# Changing a minibinder, side chain by side chain

Our target is a DUF2505 domain-containing protein from a Chloroflexota bacterium.

Target sequence: MFLRAYVELHLPIAKVEEALLRTPAEWIPRLASSAEEHGDQLLAEVGFPVSALQLGKRVEIELGPAVRTPGRTWLPVSWRATGPGGIFPTLEGELEVAALGPHLTQLGLSARYKPPFGLLGESLDRALLHRVAEATVRDFVERVASALRQRRVAA

Starting binder: DKEKLRRKARKGFRRLYREYDPDVTDREMRYNFYHAYRYVMYQYPNTDDISEIVKYLRDYFFRV

In silico complex, binder last:
């Protein structure tokens, strides 16, 4: 399932790139928490026994090398499950920053969302899955944006 | 005239999007077109060739 979400930041692209690339510790934990919350919510809604899945860390966020071009940078990002593969939703995608003006930057996440278990995915309500996946991707980009805005205030 | 250009670009973008995700809703397609078109027209403000604009939308949005 392929999804995207965007938010605008009233910052020059260079400042957004610096905050995103130099201090991943400021936003990665928020992204991991969001992934776990939305995954737990999906499993609960489809009737999967969530109590068996609430033990500790369920995902690990991985970053790939940034690709930088004039006016646009993207950063590969993925969720990998820390337990047996296929029992928790995962995502592969890219965070993007794109200049829309000298003081206006577009932050986006484009992602391929993988529901839990391939066999369970066949029986899932596709409208429910799409709604949860869309909410997940939107929440991720908003949490990253919030972290980047907090860095501006703290400076 | 700028509205005509934008409408033609959106039509081209919709065709591209349906190749990658045939189940895209009109709302989702328009949302994504808005953001992609803003980027393209900021980066290439002097283009008025629909084929070029659609190519730039493809490069931005689908990265191929």
């Amino acid at each position: 399932m392929f999804l995207r979400a965007y938010v605008e930041l009233h910052l020059p692209i260079a400042k957004v790139e610096e905050a995103l690339l130099r201090t991943p510790a400021e936003w990665i934990p928020r992204l991991a928490s969001s992934a776990e919350e939305h995954g737990d919510q999906l499993l609960a809604e489809v009737g999967f026994p969530v109590s068996a899945l609430q033990l500790g860390k369920r995902v690990e966020i991985e970053l790939g090398p940034a690709v930088r071009t004039p006016g646009r940078t993207w950063l590969p990002v993925s969720w990998r499950a820390t337990g047996p593969g296929g029992i928790f939703p995962t995502l592969e995608g890219e965070l993007e920053v794109a200049a829309l003006g000298p003081h206006l930057t577009q932050l986006g996440l484009s992602a391929r969302y993988k529901p839990p278990f391939g066999l369970l995915g066949e029986s899932l309500d596709r409208a429910l899955l799409h709604r949860v996946a869309e909410a997940t991707v939107r929440d991720f980009v908003e949490r990253v944006a919030s972290a980047l805005r907090q860095r501006r205030v703290a400076a | 005239d700028k509205e005509k250009l934008r409408r033609k670009a959106r039509k081209g973008f919709r065709r591209l999007y349906r190749e990658y995700d045939p189940d895209v809703t009109d709302r989702e397609m328009r949302y994504n077109f808005y953001h992609a078109y803003r980027y393209v027209m900021y980066q290439y403000p002097n283009t008025d060739d629909i084929s070029e604009i659609v190519k730039y939308l493809r490069d931005y949005f689908f990265r191929v």

All structures and binding effects here are computed predictions, not laboratory measurements.

## Trial 1: F61G and R63I

We begin with F61G and R63I, which are predicted to diminish binding sharply. Originally, Phe61 in the binder's third helix rests against target Arg4, while Arg63 in its tail makes a salt bridge with target Glu94. The replacements offer neither ring nor charge, and the variant cannot be placed reliably. We keep the starting design.

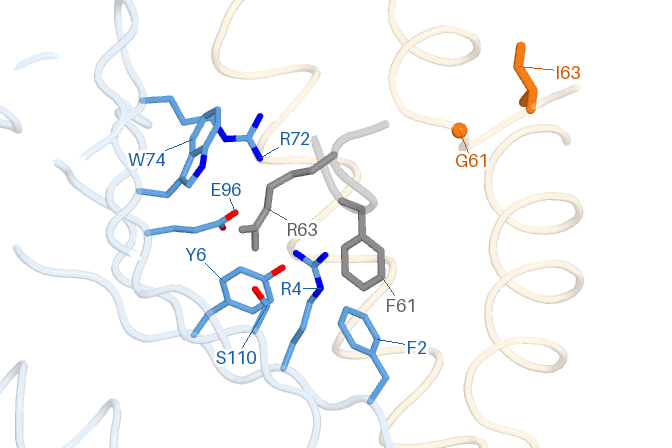
F61G and R63I overlaid on the earlier pose near target Arg4 and Tyr6, with old side chains gray, new ones orange and target residues blue. These views use one predicted model apiece and draw its polar contacts as dashes; the discussion ignores those that don't recur across predictions.

## Trial 2: D23Y and Y31R

D23Y with Y31R gives a large predicted boost to binding. In the binder's loop, Asp23 has no lasting partner, whereas tyrosine lies against target Arg126, Ala127 and His130. In its second helix, position 31 trades target Ala5 and Tyr6 for a salt bridge with Glu134. Binder Asn32 also gains a hydrogen bond to the backbone of target Arg4. Either change could be responsible, and the pair becomes the running best.

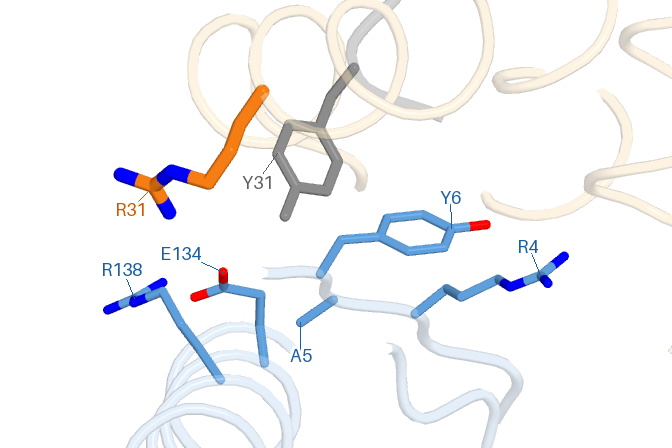
Y31R with target Tyr6, Glu134 and Arg138.

## Trial 3: D21Y and Y23R

Next come D21Y and Y23R, and predicted binding diminishes greatly. Binder Asp21, also in the loop, gives up its hydrogen bond to target His130, its replacement touching target Phe2 instead. Arg23 keeps none of the tyrosine's contacts. The loop appears to lose its hold on the target's helix, so we discard both.

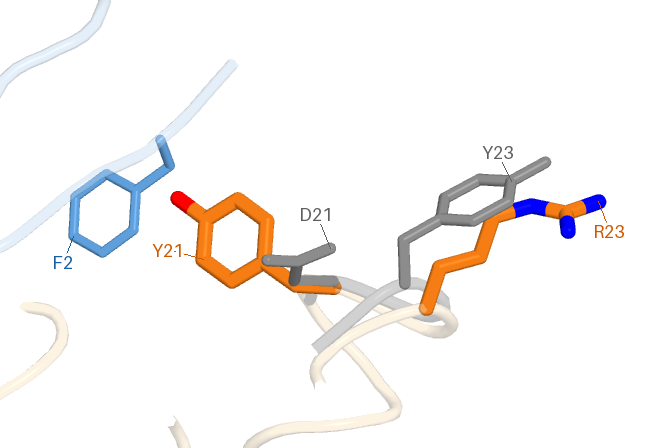
D21Y and Y23R near target Phe2, with the old binder overlaid on the new pose.

## Trial 4: V24A and F61H

V24A and F61H together are predicted to boost binding. Loop position 24 only grazes target His130, before and after. Binder His61 still lies against target Arg4 and Tyr6, but exchanges a backbone hydrogen bond to Arg4 for a hydrogen bond to Tyr6. A small polar ring plausibly suits these polar neighbors. This is our new running best.

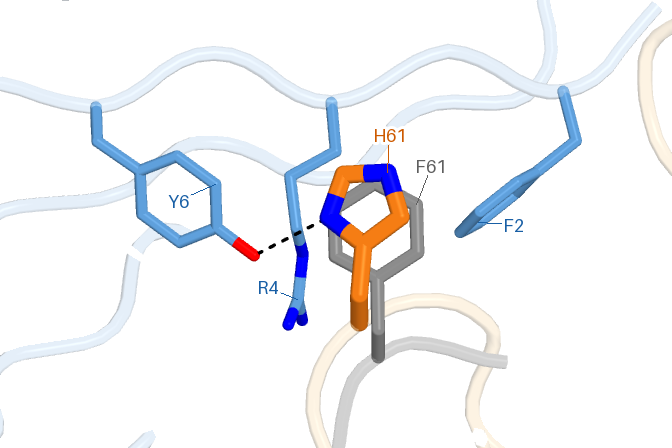
F61H with target Phe2, Arg4 and Tyr6.

## Trial 5: Y60Q and F62M

A steep drop in predicted binding follows Y60Q and F62M, both in the third helix. Binder Tyr60 sits against target Tyr6 and Arg72 and hydrogen-bonds to Arg4 and Gln106. Glutamine bonds to target Tyr6, Glu96 and Ser110 instead, apparently a poor exchange. Met62 also loses a faint touch on target Phe2. We keep neither.

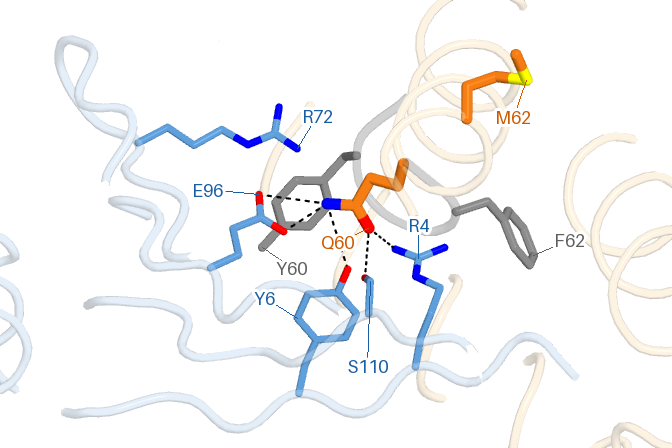
Y60Q and F62M near target Tyr6, Arg72 and Glu96, with the old binder overlaid on the new pose.

## Trial 6: A24Q and Y39L

With A24Q and Y39L, the prediction is diminished binding. Binder Gln24 now rests on target His130. In the second helix, Leu39 keeps the tyrosine's contacts with target Ala98 and Leu100 but loses Arg72. A shorter, purely nonpolar side chain may be too little for this partly polar patch. The running best stands.

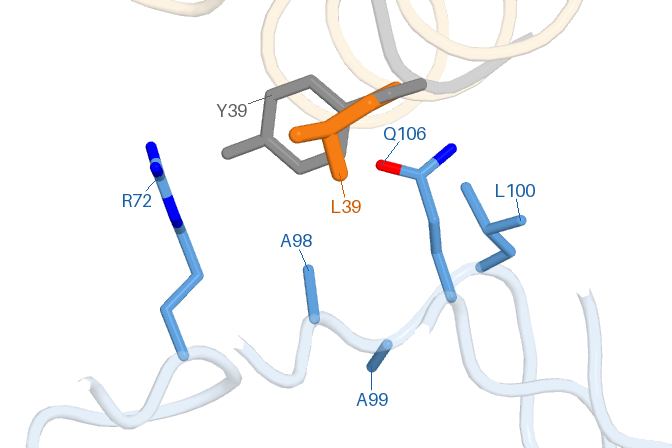
Y39L with target Arg72, Ala98 and Leu100.

## Trial 7: A24I and R63H

A24I and R63H leave predicted binding about level. Binder Ile24 is as peripheral as alanine. His63 replaces the salt bridge to target Glu94 with hydrogen bonds to Arg4, Glu94 and Glu96, which suggests the tail can manage without a full charge. Neither is carried forward.

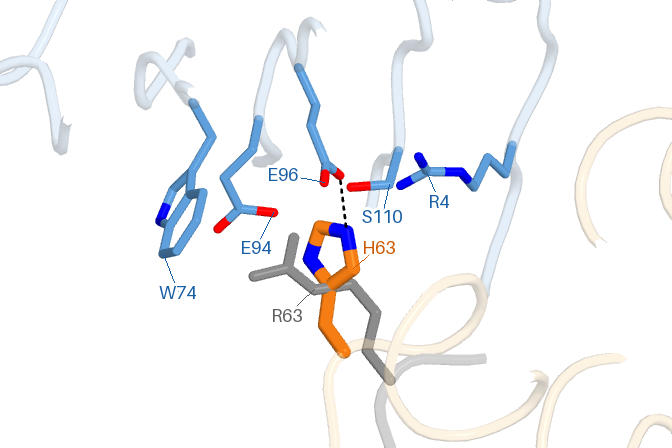
R63H with target Arg4, Glu94 and Glu96.

## Trial 8: E28T, Y56R, Y60K and R63G

Now take E28T, Y56R, Y60K and R63G: predicted binding hardly moves. In the binder's second helix, Thr28 swaps a hydrogen bond to target His130 for one to Glu134. Position 56, in the third, stays clear of the target. Binder Lys60 retains target Arg4, Tyr6 and Gln106 and adds a salt bridge with Glu96, perhaps offsetting the contacts lost with Gly63. We stay with the running best.

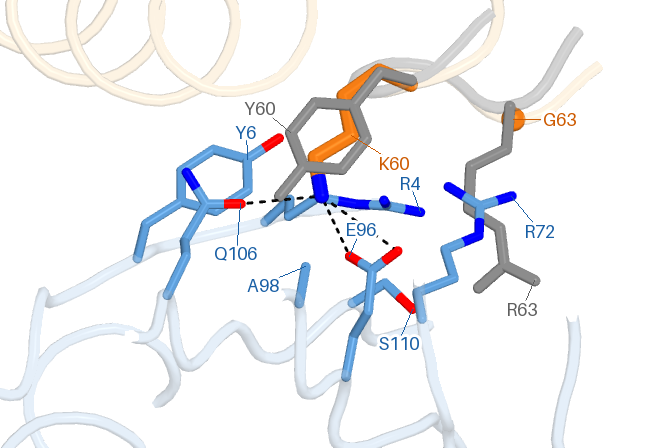
Y60K and R63G with target Tyr6, Glu96 and Gln106.

## Trial 9: A24V, N32M, R38K and R63F

Combining A24V, N32M, R38K and R63F is predicted to diminish binding heavily. Binder Val24 remains marginal, and Lys38, in the second helix, preserves the salt bridge to target Glu8. But Met32 loses the hydrogen bond to target Arg4's backbone, and Phe63 exchanges its polar partners for target Trp74. Those polar losses are the likelier causes. All are dropped.

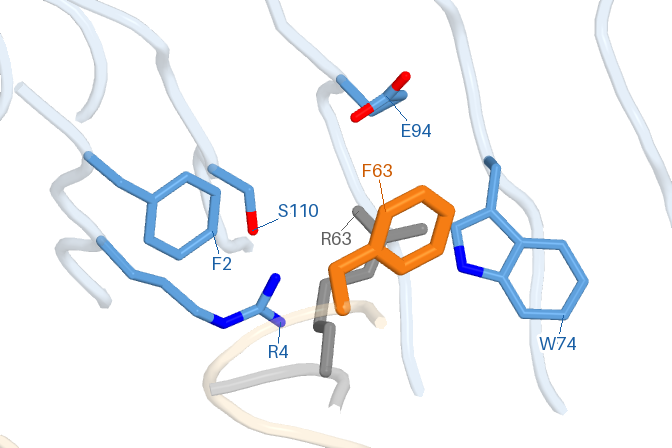
R63F with target Trp74, Glu94 and Ser110.

## Trial 10: Y23V, Y39M, Y42S and H61Y

Predicted binding is greatly diminished by Y23V, Y39M, Y42S and H61Y. Binder Val23 loses target Arg126, Met39 loses target Leu100, and Tyr61 lacks histidine's hydrogen bond to target Tyr6. In the second helix, Tyr42 covers target Ala99, Leu100 and Gly101, while serine scarcely reaches Leu100. Uncovering that nonpolar patch probably contributes, and we move on without these changes.

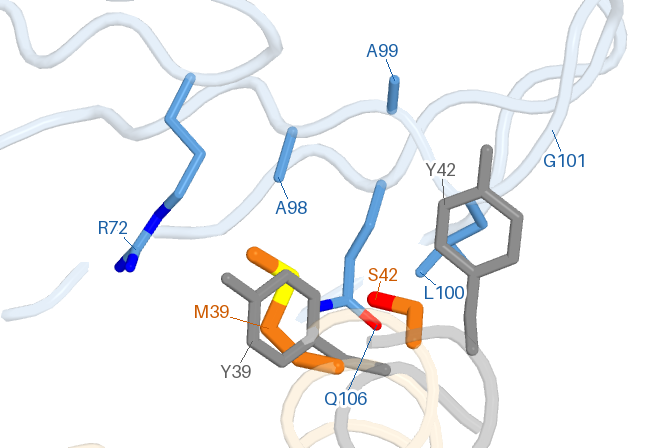
Y39M and Y42S with target Ala98, Leu100 and Gly101.

## Trial 11: Y23D and H61E

Y23D plus H61E is expected to diminish binding. Binder Asp23 gains a salt bridge with target Arg126, and Glu61 keeps histidine's partners, target Arg4 and Tyr6. Some neighboring contacts slip, including binder Arg63's bond to target Ser110, but nothing clearly explains the decline. The running best is unchanged.

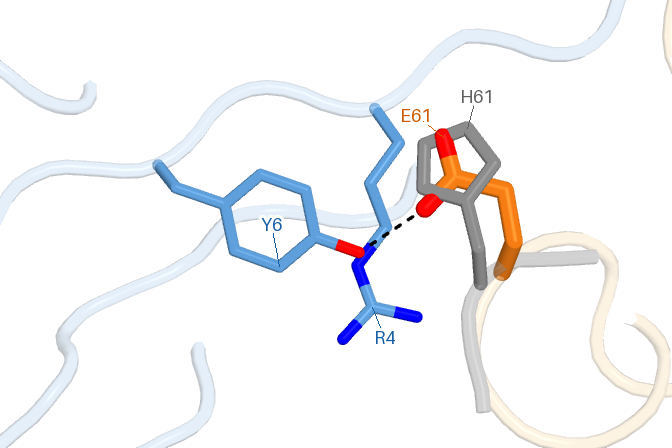
H61E with target Arg4 and Tyr6.

## Trial 12: Y23K and N32V

For Y23K and N32V, predicted binding falls steeply, and no trustworthy pose emerges. Lysine replaces the binder ring that lies against target Arg126 and His130. Valine's side chain cannot reproduce binder Asn32's hydrogen bond to the target backbone, a plausible cause. We retain neither.

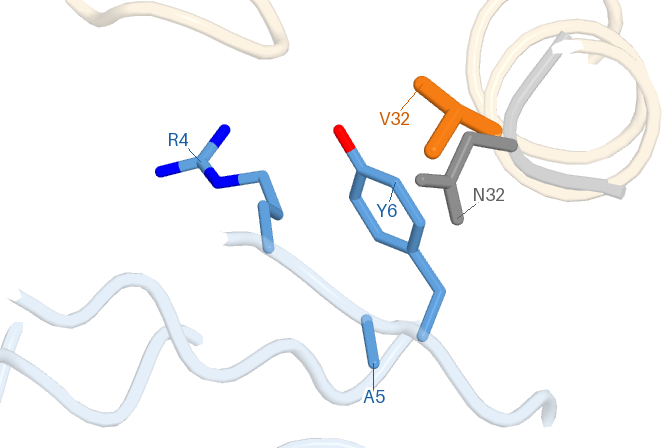
N32V overlaid on the earlier pose near target Arg4, Ala5 and Tyr6.

## Trial 13: Y23N, A24E, N32E and F62A

Y23N, A24E, N32E and F62A are predicted to diminish binding severely. The binding geometry is uncertain, so we reason from the old contacts. Binder positions 24 and 62 only brush the target, while 23 gives up its ring. Glutamate at 32 is longer than asparagine and lacks its amide donor, which may prevent the backbone bond. This set is discarded.

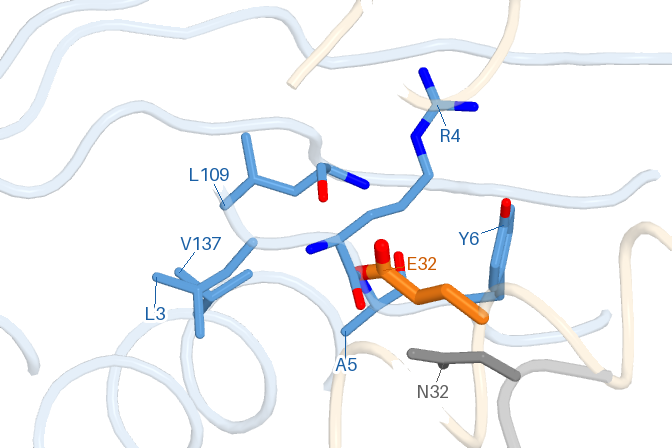
N32E overlaid on the earlier pose near target Arg4, Ala5 and Tyr6.

## Trial 14: Y23R, Y42F, Y60W and R63H

Y23R, Y42F, Y60W and R63H make little difference to predicted binding. Binder Phe42 covers the same patch as tyrosine, Trp60 keeps target Tyr6, Arg72 and Gln106, and His63 again finds polar partners. Binder Arg23 this time lies against target Arg126 and His130 despite the like charge, pointing suspicion in trial 3 toward D21Y. The running best holds.

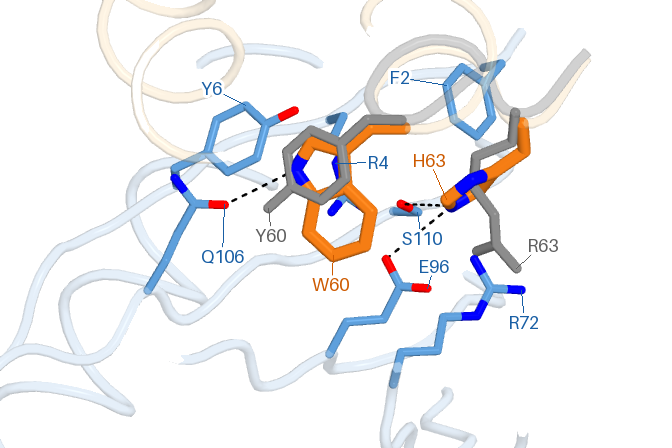
Y60W and R63H with target Arg4, Tyr6, Arg72 and Glu96.

## Trial 15: E19K and Y23D

Predicted binding is essentially unchanged by E19K and Y23D. Position 19, in the binder's first helix, has no stable target partner either way. Binder Asp23 again pairs with target Arg126, perhaps compensating for the missing ring. That makes H61E the likelier problem in trial 11. We adopt neither change.

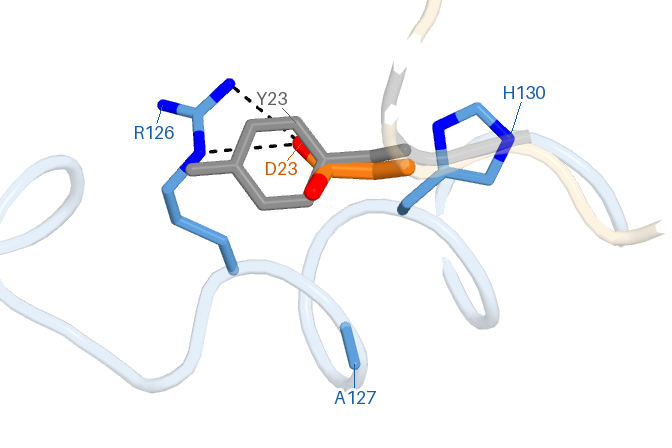
Y23D with target Arg126, Ala127 and His130.

## Trial 16: A24Y, R31E, R38K and Y39Q

Together, A24Y, R31E, R38K and Y39Q bring a predicted boost to binding. Binder Tyr24 merely skims target His130. Glu31 loses the salt bridge to target Glu134 but removes a positive charge beside target Arg138. Binder Lys38 holds target Glu8 and adds Leu100. Gln39 leaves target Arg72 and Ala98 but hydrogen-bonds to Gln106, something the leucine and methionine tried here do not do. We cannot divide the credit, and the set becomes the running best.

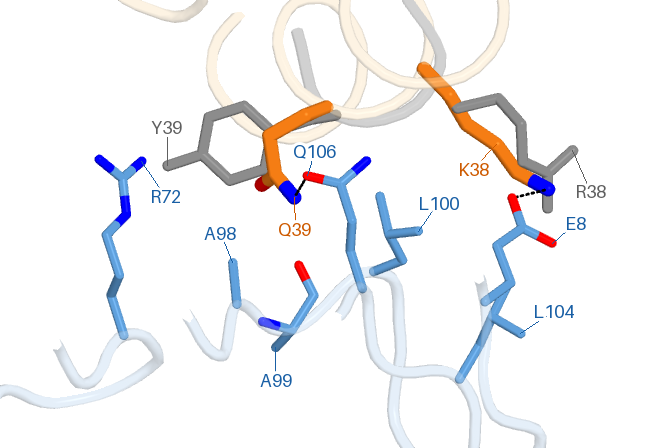
R38K and Y39Q with target Glu8, Leu100 and Gln106.

## Trial 17: Y24F and E28A

Y24F with E28A is predicted to diminish binding markedly, leaving no dependable pose. Binder position 24 loses only a hydroxyl. Alanine at 28, however, can offer neither glutamate's hydrogen bond to target His130 nor threonine's to Glu134, making it the stronger suspect. Both are set aside.

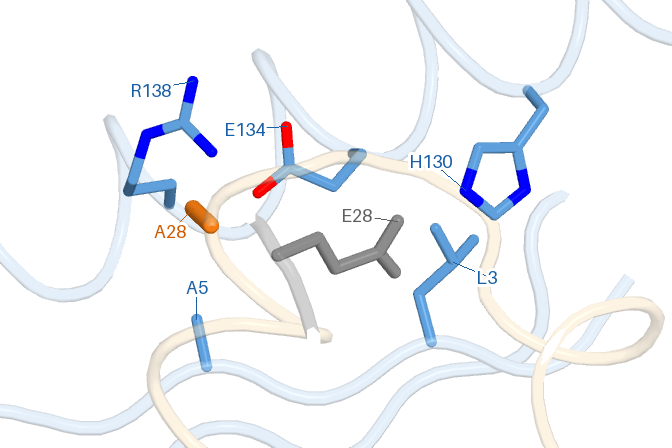
E28A overlaid on the earlier pose near target His130, Glu134 and Arg138.

## What this target wants

The overall best comes from trial 16. It carries D23Y, V24Y, Y31E, R38K, Y39Q and F61H, and its predicted binding is far stronger than the starting design's.

Final binder: DKEKLRRKARKGFRRLYREYDPYYTDREMRENFYHAYKQVMYQYPNTDDISEIVKYLRDYHFRV

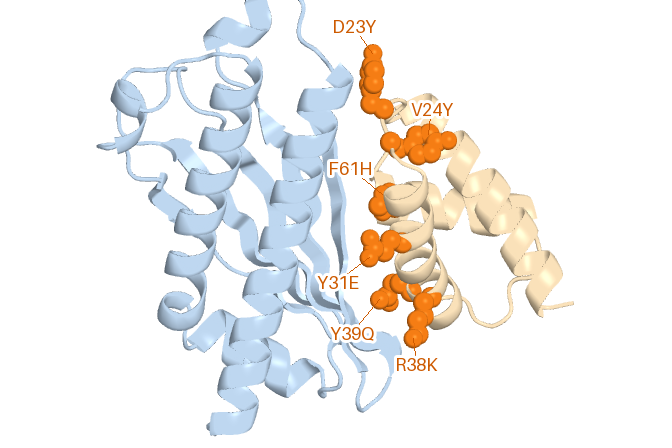
The final complex, with the target pale blue, the binder pale orange and side chains that differ from the start as orange spheres.

Since the changes always come in groups, these preferences are inferences. Along the target's strands, the predictions favor binder Asn32 bonding to the Arg4 backbone, with binder His35 against Tyr6. They favor a positive side chain at 38 for target Glu8, glutamine at 39 for target Gln106, and a ring at 42 over target Leu100. Position 60 suits an aromatic or lysine that reaches target Tyr6 and Gln106, and position 61 suits histidine.

Against the target's helix, the predictions favor binder Asp21 and a hydrogen-bonding side chain at 28. Position 23 accepts tyrosine, aspartate or sometimes arginine, while 24 and 31 contribute little direct contact in the final design.

They weigh against replacing binder Asp21 or Asn32, shrinking the ring at 42, and putting alanine at 28, glutamine at 60, glycine or glutamate at 61, or a bulky nonpolar side chain at 63.